# A helical minibinder against a bacterial RecJ OB domain-containing protein

The target is a bacterial RecJ OB domain-containing protein, and the sequence used here may represent a single domain of it.

Target sequence: MNSALDRLKNLTNKISSYERARKENLNLLQNLYKELGIDQKVEEFSELFNFKAINLSGASLLSENLGEIKKGKYLQILAIGYDKNAVIKSKNISLGYFGKAENVDTDLKNKIVEFIIRFRFEKSFITLEHYYGMLESFKDDV

The site is largely helical, formed by a long stretch near the target's C terminus and part of a helix near its N terminus. The binder, a 70-residue minibinder, meets it with two helices.

Starting design: NDYSPEQAAHIRMRPQLEQAFEEYKRKIAQAGEDYDRAGPSKKSLAELGAALTAIKKEFGRKLREIEAAN

Co-folded model of the target and the binder:
């Protein structure tokens, strides 16, 4: 019982850090969304999060070689939509095509990689909200 | 108990799901905190990306385990 106050204080600190990290990430992500021209393909920033996933072709997203280009490949941001019916599989939609990966400017490549990681970070918060929402509806069933 | 098998499974699953979601939340918060502490760099961004991938894989495994057990 030493720490109802300590546990509350620790939880408060983690919630505050969580909200700050998310807000800062969203600001930087929105800047990249505009800077990379993705706003030409997805008219509203919020619509990015309707995709199942956003992936990168032509460079590694593995931590040991993050951003390492794949020789002979093209650098492209691909969005994967949800399958709407049994006949139509998930559709890949290009959000940006940047040409042959070995020819892309290093600063541009770094921004593309950063966009993907920041998108995945926000998606992790959205996933959490989704599952807690499901738990709330589960309470009402019992 | 007079619960149906389905109702009994939902009752068993609920605390397991809550625990998994709280662990996922803690790990996401920790990854963000680690990134903030390290400051923005290619290295810290790579570490954030790796952490997010690992957390997502672990969470997926946990959800499948909970579903299989109930």
């Amino acid at each position: 019982m030493n720490s109802a106050l300590d546990r509350l204080k620790n939880l408060t600190n983690k919630i505050s850090s969580y909200e700050r990290a998310r807000k800062e990430n969203l600001n930087l992500l929105q800047n990249l969304y505009k800077e990379l021209g993705i706003d030409q393909k997805v008219e509203e920033f919020s619509e990015l999060f309707n995709f199942k996933a956003i992936n990168l072709s032509g460079a590694s997203l593995l931590s040991e070689n993050l951003g390492e280009i794949k020789k002979g490949k093209y650098l492209q941001i691909l969005a994967i939509g949800y399958d709407k019916n049994a006949v139509i599989k998930s559709k890949n939609i290009s959000l940006g095509y940047f040409g042959k990966a070995e020819n892309v400017d290093t600063d541009l490549k770094n921004k593309i990689v950063e966009f993907i990681i920041r998108f995945r970070f926000e998606k992790s918060f959205i996933t959490l909200e989704h599952y807690y929402g499901m738990l709330e509806s589960f309470k009402d069933d019992v | 108990n007079d619960y149906s098998p389905e109702q009994a499974a939902h009752i068993r699953m609920r605390p397991q799901l809550e625990q998994a979601f709280e662990e996922y939340k803690r790990k996401i918060a920790q990854a963000g905190e680690d990134y903030d502490r390290a400051g923005p760099s290619k290295k810290s961004l790579a570490e954030l990306g790796a952490a997010l991938t690992a957390i997502k894989k672990e969470f997926g495994r946990k959800l499948r385990e909970i579903e299989a057990a109930n």

All structures are computed, and the effect of each mutation is inferred from those predictions rather than measured. Mutations are always in the binder. Each candidate is made from, and compared with, the best design so far.

## Helix 1 and its helix 2 neighbors

The first candidate is Y24→G/L63→K. Y24, in helix 1, rests on target S124 and L128 and hydrogen-bonds to the S124 backbone, while L63, in helix 2, lies against target Y131. The variant is predicted to lose a great deal of affinity, and it has no reliable bound structure. Glycine removes the ring and tends to destabilize helices, and lysine puts a charge at a nonpolar contact, so either could be responsible.

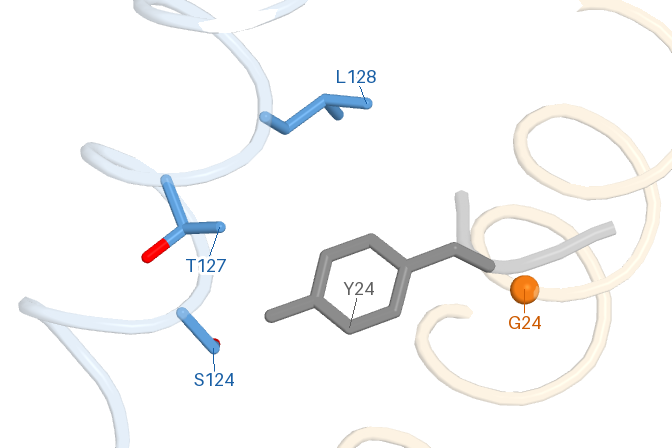
Y24→G overlaid on the earlier pose near target S124, T127 and L128, with the old side chain gray, the new one orange and target residues blue. Each close-up shows one of several predicted models, with close polar atoms joined by dashes; the text counts only contacts that most of the models share.

Q30→R alters a helix 1 residue that makes no consistent contact with the target. My reading of the prediction is that it weakens binding greatly. The complex becomes uncertain, a result the contacts do not explain, and the starting design stays.

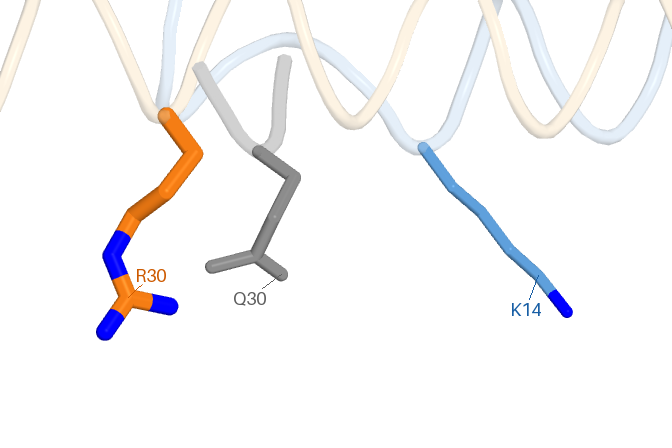
Q30→R near target K14.

Next comes R14→A/L52→M. R14, in helix 1, hydrogen-bonds to the backbone of target L135 and lies along target K139 despite their shared positive charge. L52, in helix 2, touches target F121. The computed effect is strongly unfavorable for binding, and the binder's placement is unresolved. Alanine cannot make the arginine's hydrogen bond, although the more flexible methionine may also contribute.

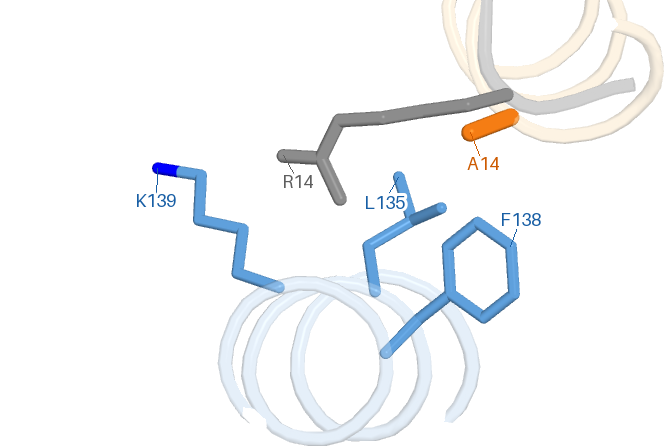
R14→A overlaid on the earlier pose near target L135, F138 and K139.

H10→N/R14→F replaces the same arginine together with H10, which sits one turn earlier against target F138. The predicted effect on binding is highly unfavorable, with no trustworthy complex. Phenylalanine offers bulk without a side-chain hydrogen bond donor, and asparagine gives up ring contact with F138. Both losses are plausible causes.

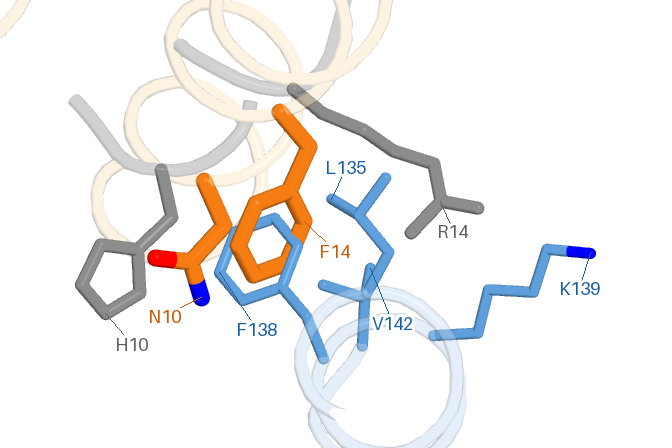
H10→N/R14→F overlaid on the earlier pose near target L135, F138, K139 and V142.

I28→K changes a helix 1 residue nestled against target S124 and F125. This variant is expected to lose much of its affinity, and no clear binding mode emerges. The pocket probably needs a nonpolar side chain, since burying a lysine without a partner charge is costly.

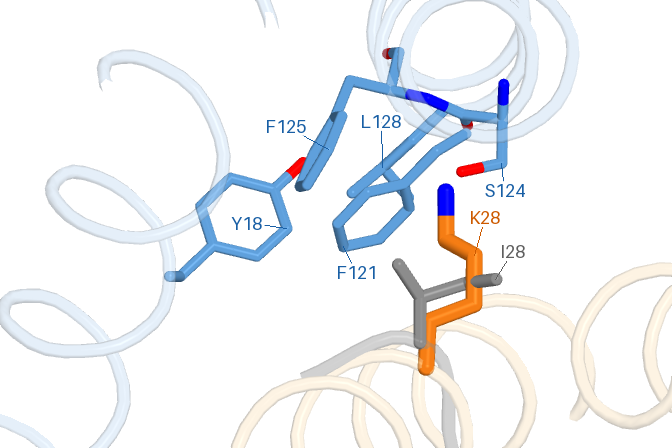
I28→K overlaid on the earlier pose near target Y18, F121, S124, F125 and L128.

E22→N shortens a helix 1 side chain that hydrogen-bonds to target Y132. I take the prediction to mean that it weakens binding, though less severely than the preceding mutations. The docking is again doubtful. Asparagine may fall short of the tyrosine hydroxyl, and it is also a poorer helix former than glutamate.

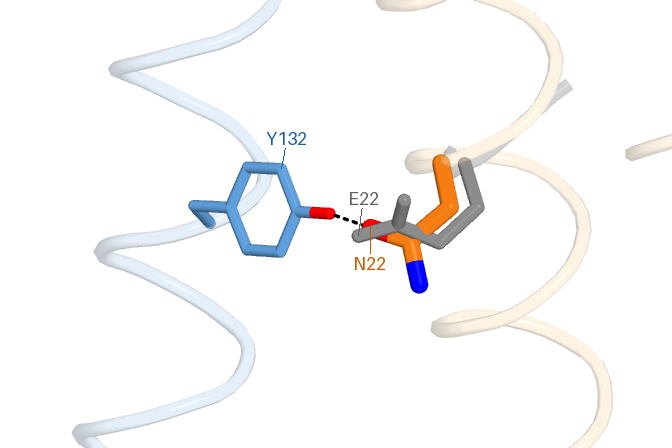
E22→N near target Y132.

## The face around target Y131

F21→E/I28→A changes two helix 1 residues: F21, which contacts target Y131, Y132 and L135, and I28, beside target S124 and F125. The modelled effect is very unfavorable for binding, and the binder finds no dependable position. Glutamate brings a charge to an aromatic and aliphatic patch while alanine removes bulk, but this pair cannot separate the two effects.

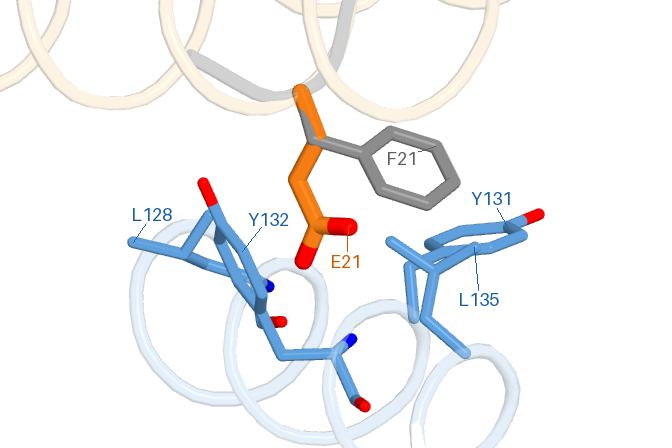
F21→E overlaid on the earlier pose near target L128, Y131, Y132 and L135.

The following candidate makes I28→A alone, at the same contact with target S124 and F125. Its predicted effect on binding is also strongly unfavorable, without a credible complex. This mutation is therefore sufficient for a large loss, and the previous result says little about glutamate at position 21. The alanine and lysine results together suggest that position 28 needs both nonpolar character and volume.

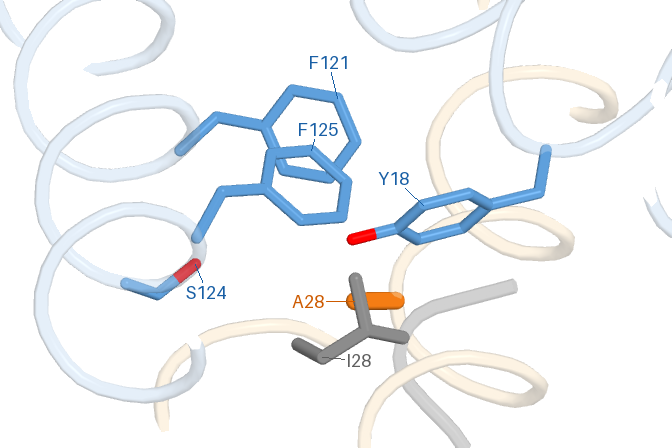
I28→A near target Y18, F121, S124 and F125.

F59→W enlarges a helix 2 ring that leans on target Y131. The variant is predicted to suffer a large drop in affinity, and its bound arrangement is uncertain. Since the side chain remains aromatic, shape is the likelier problem: the larger indole may not fit between the binder and Y131.

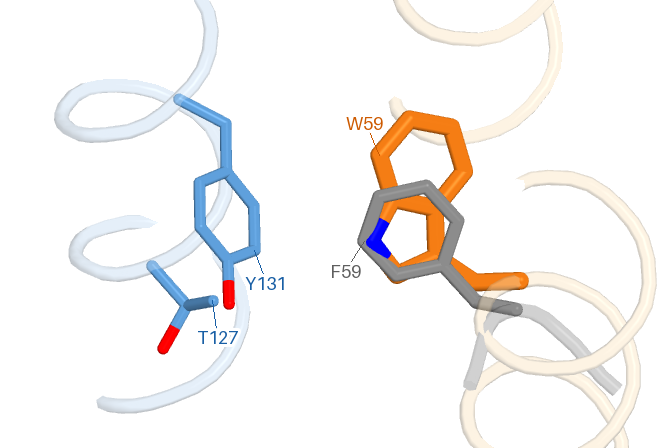
F59→W near target T127 and Y131.

H10→V/R14→D returns to the helix 1 pair that covers target F138, K139 and the L135 backbone. My interpretation of the computed result is that binding weakens sharply, and no pose can be trusted. Aspartate might seem a natural partner for K139, but it is short and cannot donate the arginine's hydrogen bond. All three replacements of R14 lose that donor, although each comes with a second mutation that may share the blame.

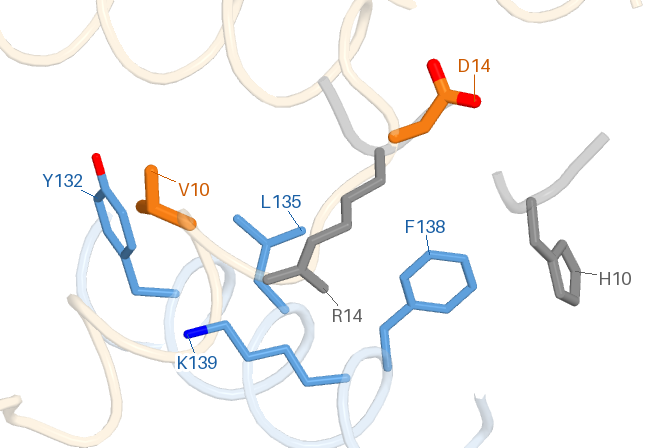
H10→V/R14→D overlaid on the earlier pose near target Y132, L135, F138 and K139.

F21→W/L63→M alters residues on both helices that touch target Y131, with F21 also reaching target Y132 and L135. The predicted effect is heavily unfavorable for binding, leaving the interface undefined. Both replacements are hydrophobic, and the contacts do not reveal whether one of them or their combination causes the loss.

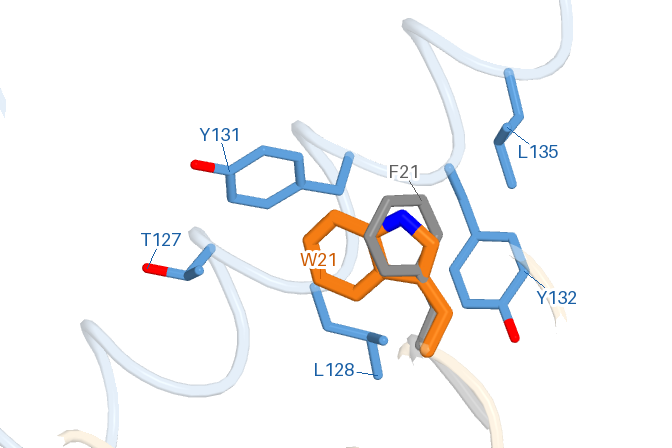
F21→W overlaid on the earlier pose near target T127, L128, Y131, Y132 and L135.

F21→L/L45→Y removes the ring facing target Y131, Y132 and L135 and adds one in helix 2, where L45 touches target E114 and I117. The expected effect on binding is unfavorable, though milder than most so far, and the complex is poorly determined. Leucine may cover too little of the tyrosine patch, or tyrosine may crowd position 45. The starting design remains the best design so far.

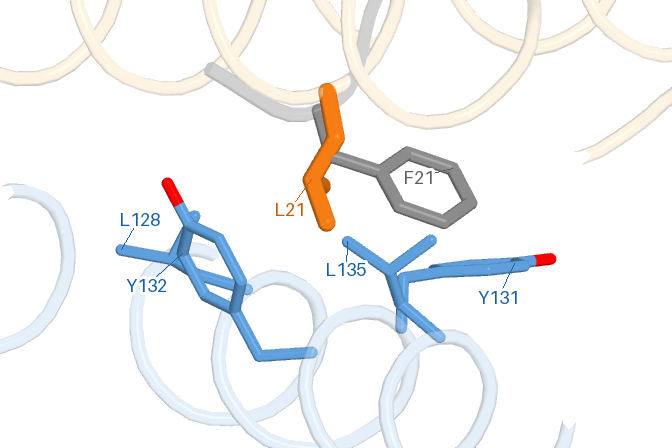
F21→L near target L128, Y131, Y132 and L135.

## The flanks and the face around target F121

E18→Q/A46→G changes E18, in helix 1, which only grazes target L135, and A46, in helix 2, which rests on L66 in a target loop. The variant is predicted to gain substantially in affinity and becomes the best design so far. Q18 now settles against L135, while G46 just brushes target S63 and L66. A neutral amide is probably easier than a carboxylate to place beside leucine, and glycine may give the loop more room. Both mutations are carried forward, and neither can be credited alone.

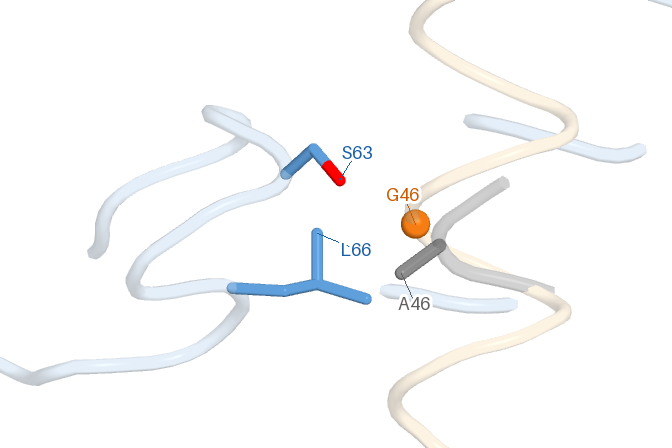
A46→G near target S63 and L66.

E47→L/L52→K changes two helix 2 residues, E47 at the fringe of target S63 and L52 against target F121. I read the prediction as a large weakening of binding. With no reliable structure, the cause is conjecture, but lysine would place a charge against F121 and near the positive target R120. The added leucine evidently does not compensate.

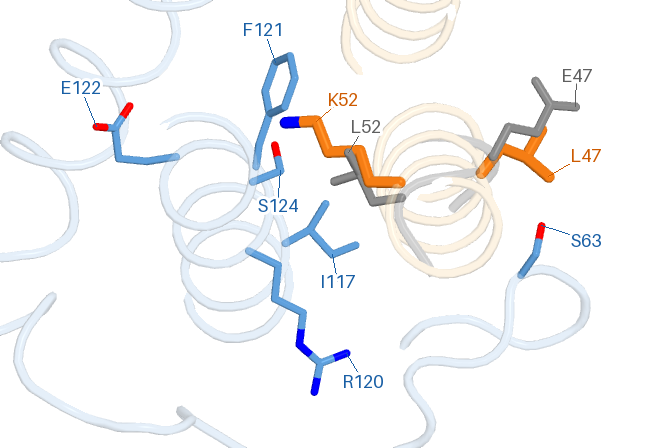
E47→L/L52→K overlaid on the earlier pose near target S63, I117, R120, F121, E122 and S124.

F21→D/K25→P affects successive turns of helix 1, where F21 meets the patch around target Y131 and K25 lies across target Y18 and L128. The computed effect is severely unfavorable for binding, and no convincing complex forms. Aspartate suits a nonpolar patch poorly, and proline interrupts a helix's backbone hydrogen bonds, so either could be disruptive.

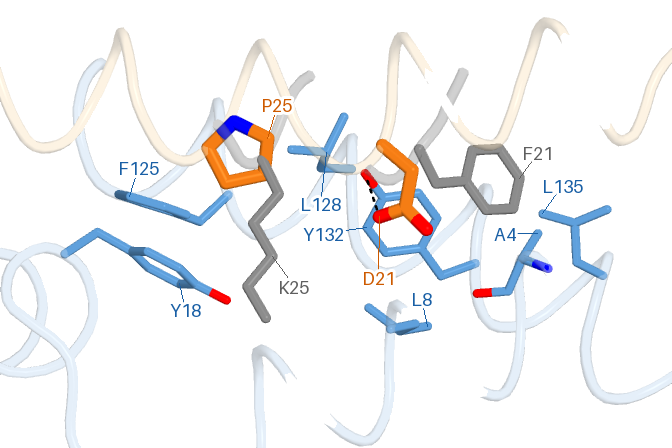
F21→D/K25→P near target A4, L8, Y18, F125, L128, Y132 and L135.

A29→F enlarges a small helix 1 residue that touches target Y18. Its predicted effect on binding is favorable, and it is carried forward. F29 retains the Y18 contact and also reaches target F125, probably filling space between these aromatic residues that alanine leaves empty. Elsewhere, binder K25 loses contact with Y18, and binder D36 gains a hydrogen bond to target S17 and a salt bridge with target R20.

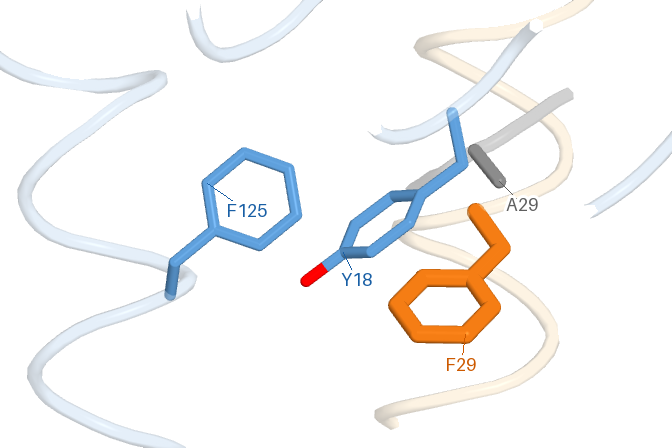
A29→F near target Y18 and F125.

L45→Q/L52→F replaces two helix 2 leucines, the first against target E114 and I117 and the second now against target R120 and F121. The variant is expected to lose considerable affinity, and its position on the target is ambiguous. Glutamine may make a poorer partner for I117, and phenylalanine may be too bulky beside F121. Every candidate that replaces either leucine fares worse, but none changes one in isolation.

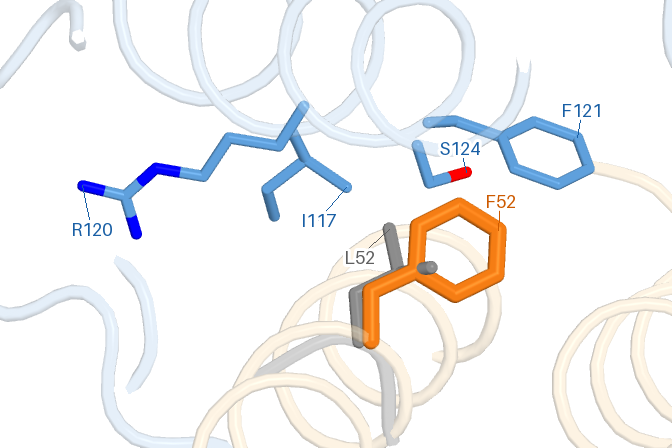
L52→F overlaid on the earlier pose near target I117, R120, F121 and S124.

## The middle and ends of helix 1

F21→W/D36→Y changes F21, now touching target Y131, Y132, M134 and L135, and D36, with its polar bonds to target S17 and R20. My reading is that the pair strengthens predicted binding, and it becomes the best design so far. W21 exchanges the M134 contact for one with target L128 and hydrogen-bonds to that residue's backbone, which phenylalanine cannot do. Y36 gives up the salt bridge but lies against S17 and R20 and hydrogen-bonds to the latter. Binder F59 gains contact with target T127, while binder E22 loses its bond to Y132.

Both new rings combine surface contact with a hydrogen bond, which may explain the gain, although their contributions cannot be separated. The earlier loss with F21→W/L63→M may thus reflect the methionine or the different surrounding sequence.

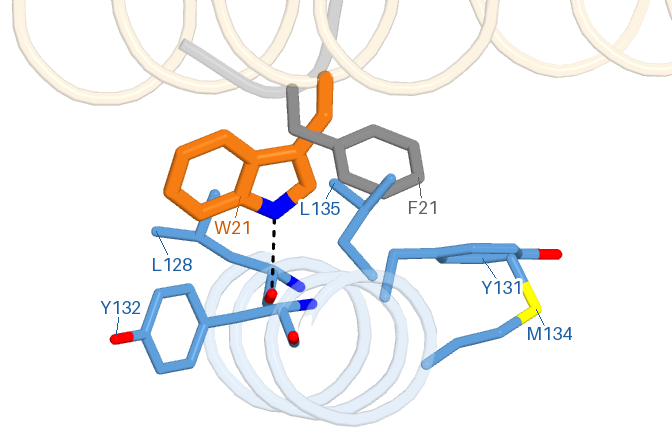
F21→W near target L128, Y131, Y132, M134 and L135.

Q7→H/K56→Q changes Q7, early in helix 1 and without a persistent target contact, and K56, in helix 2, which skims target K52 and A53. The modelled effect is roughly neutral for binding, and the pair is not retained. H7 reaches target D141, Q56 has no regular partner, and binder L17 loses contact with target F138. These small changes may offset one another or simply matter little.

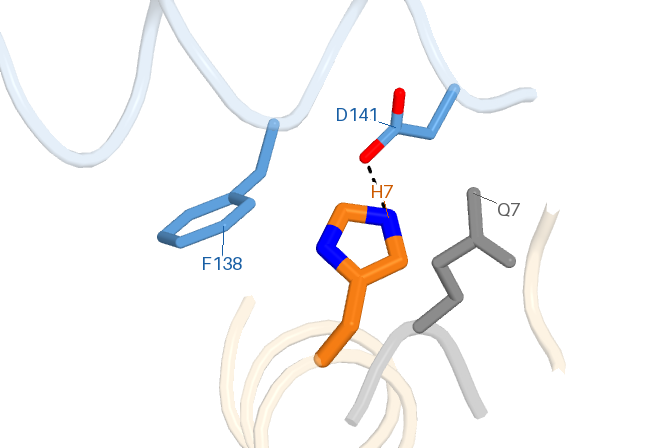
Q7→H near target F138 and D141.

## The interface as a whole

The best design overall carries E18→Q/F21→W/A29→F/D36→Y/A46→G. Its predicted binding is far stronger than that of the starting design, and its interface is modelled with confidence.

Final design: NDYSPEQAAHIRMRPQLQQAWEEYKRKIFQAGEDYYRAGPSKKSLGELGAALTAIKKEFGRKLREIEAAN

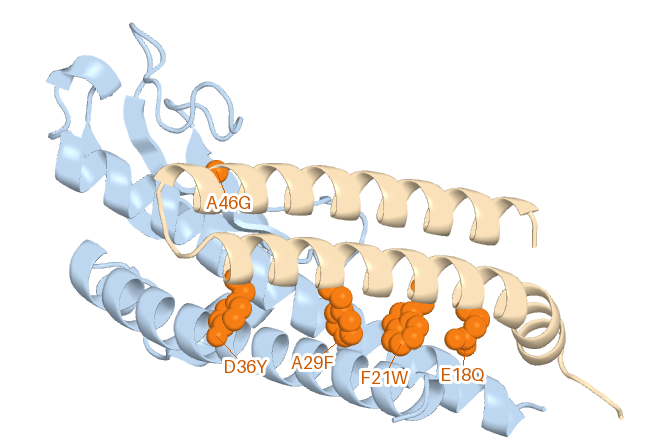
The final complex, with the target pale blue, the binder pale orange and side chains that differ from the start shown as orange spheres.

The predictions favor a binder that covers the target's hydrophobic face from I117 to F138 with closely fitted side chains. On helix 1, the clearest preferences are for nonpolar bulk at position 28, beside target S124, and a ring at position 29, against target Y18. Paired mutations support large aromatics that also hydrogen-bond: W21 and Y24 to the target backbone at L128 and S124, and Y36 to target R20. They also support a neutral Q18 beside target L135, accompanied by G46 near the target loop.

Helix 2 is best left with leucines at 45, 52 and 63, facing target I117, F121 and Y131 respectively, and with phenylalanine rather than tryptophan at 59. At the rim, the predictions favor keeping H10 against target F138 and R14 as a donor to the target L135 backbone, despite the nearby like charge. They disfavor charges on the nonpolar face, small side chains in place of its bulky contacts, proline within helix 1, asparagine at 22 and, for reasons the contacts leave unexplained, arginine at 30.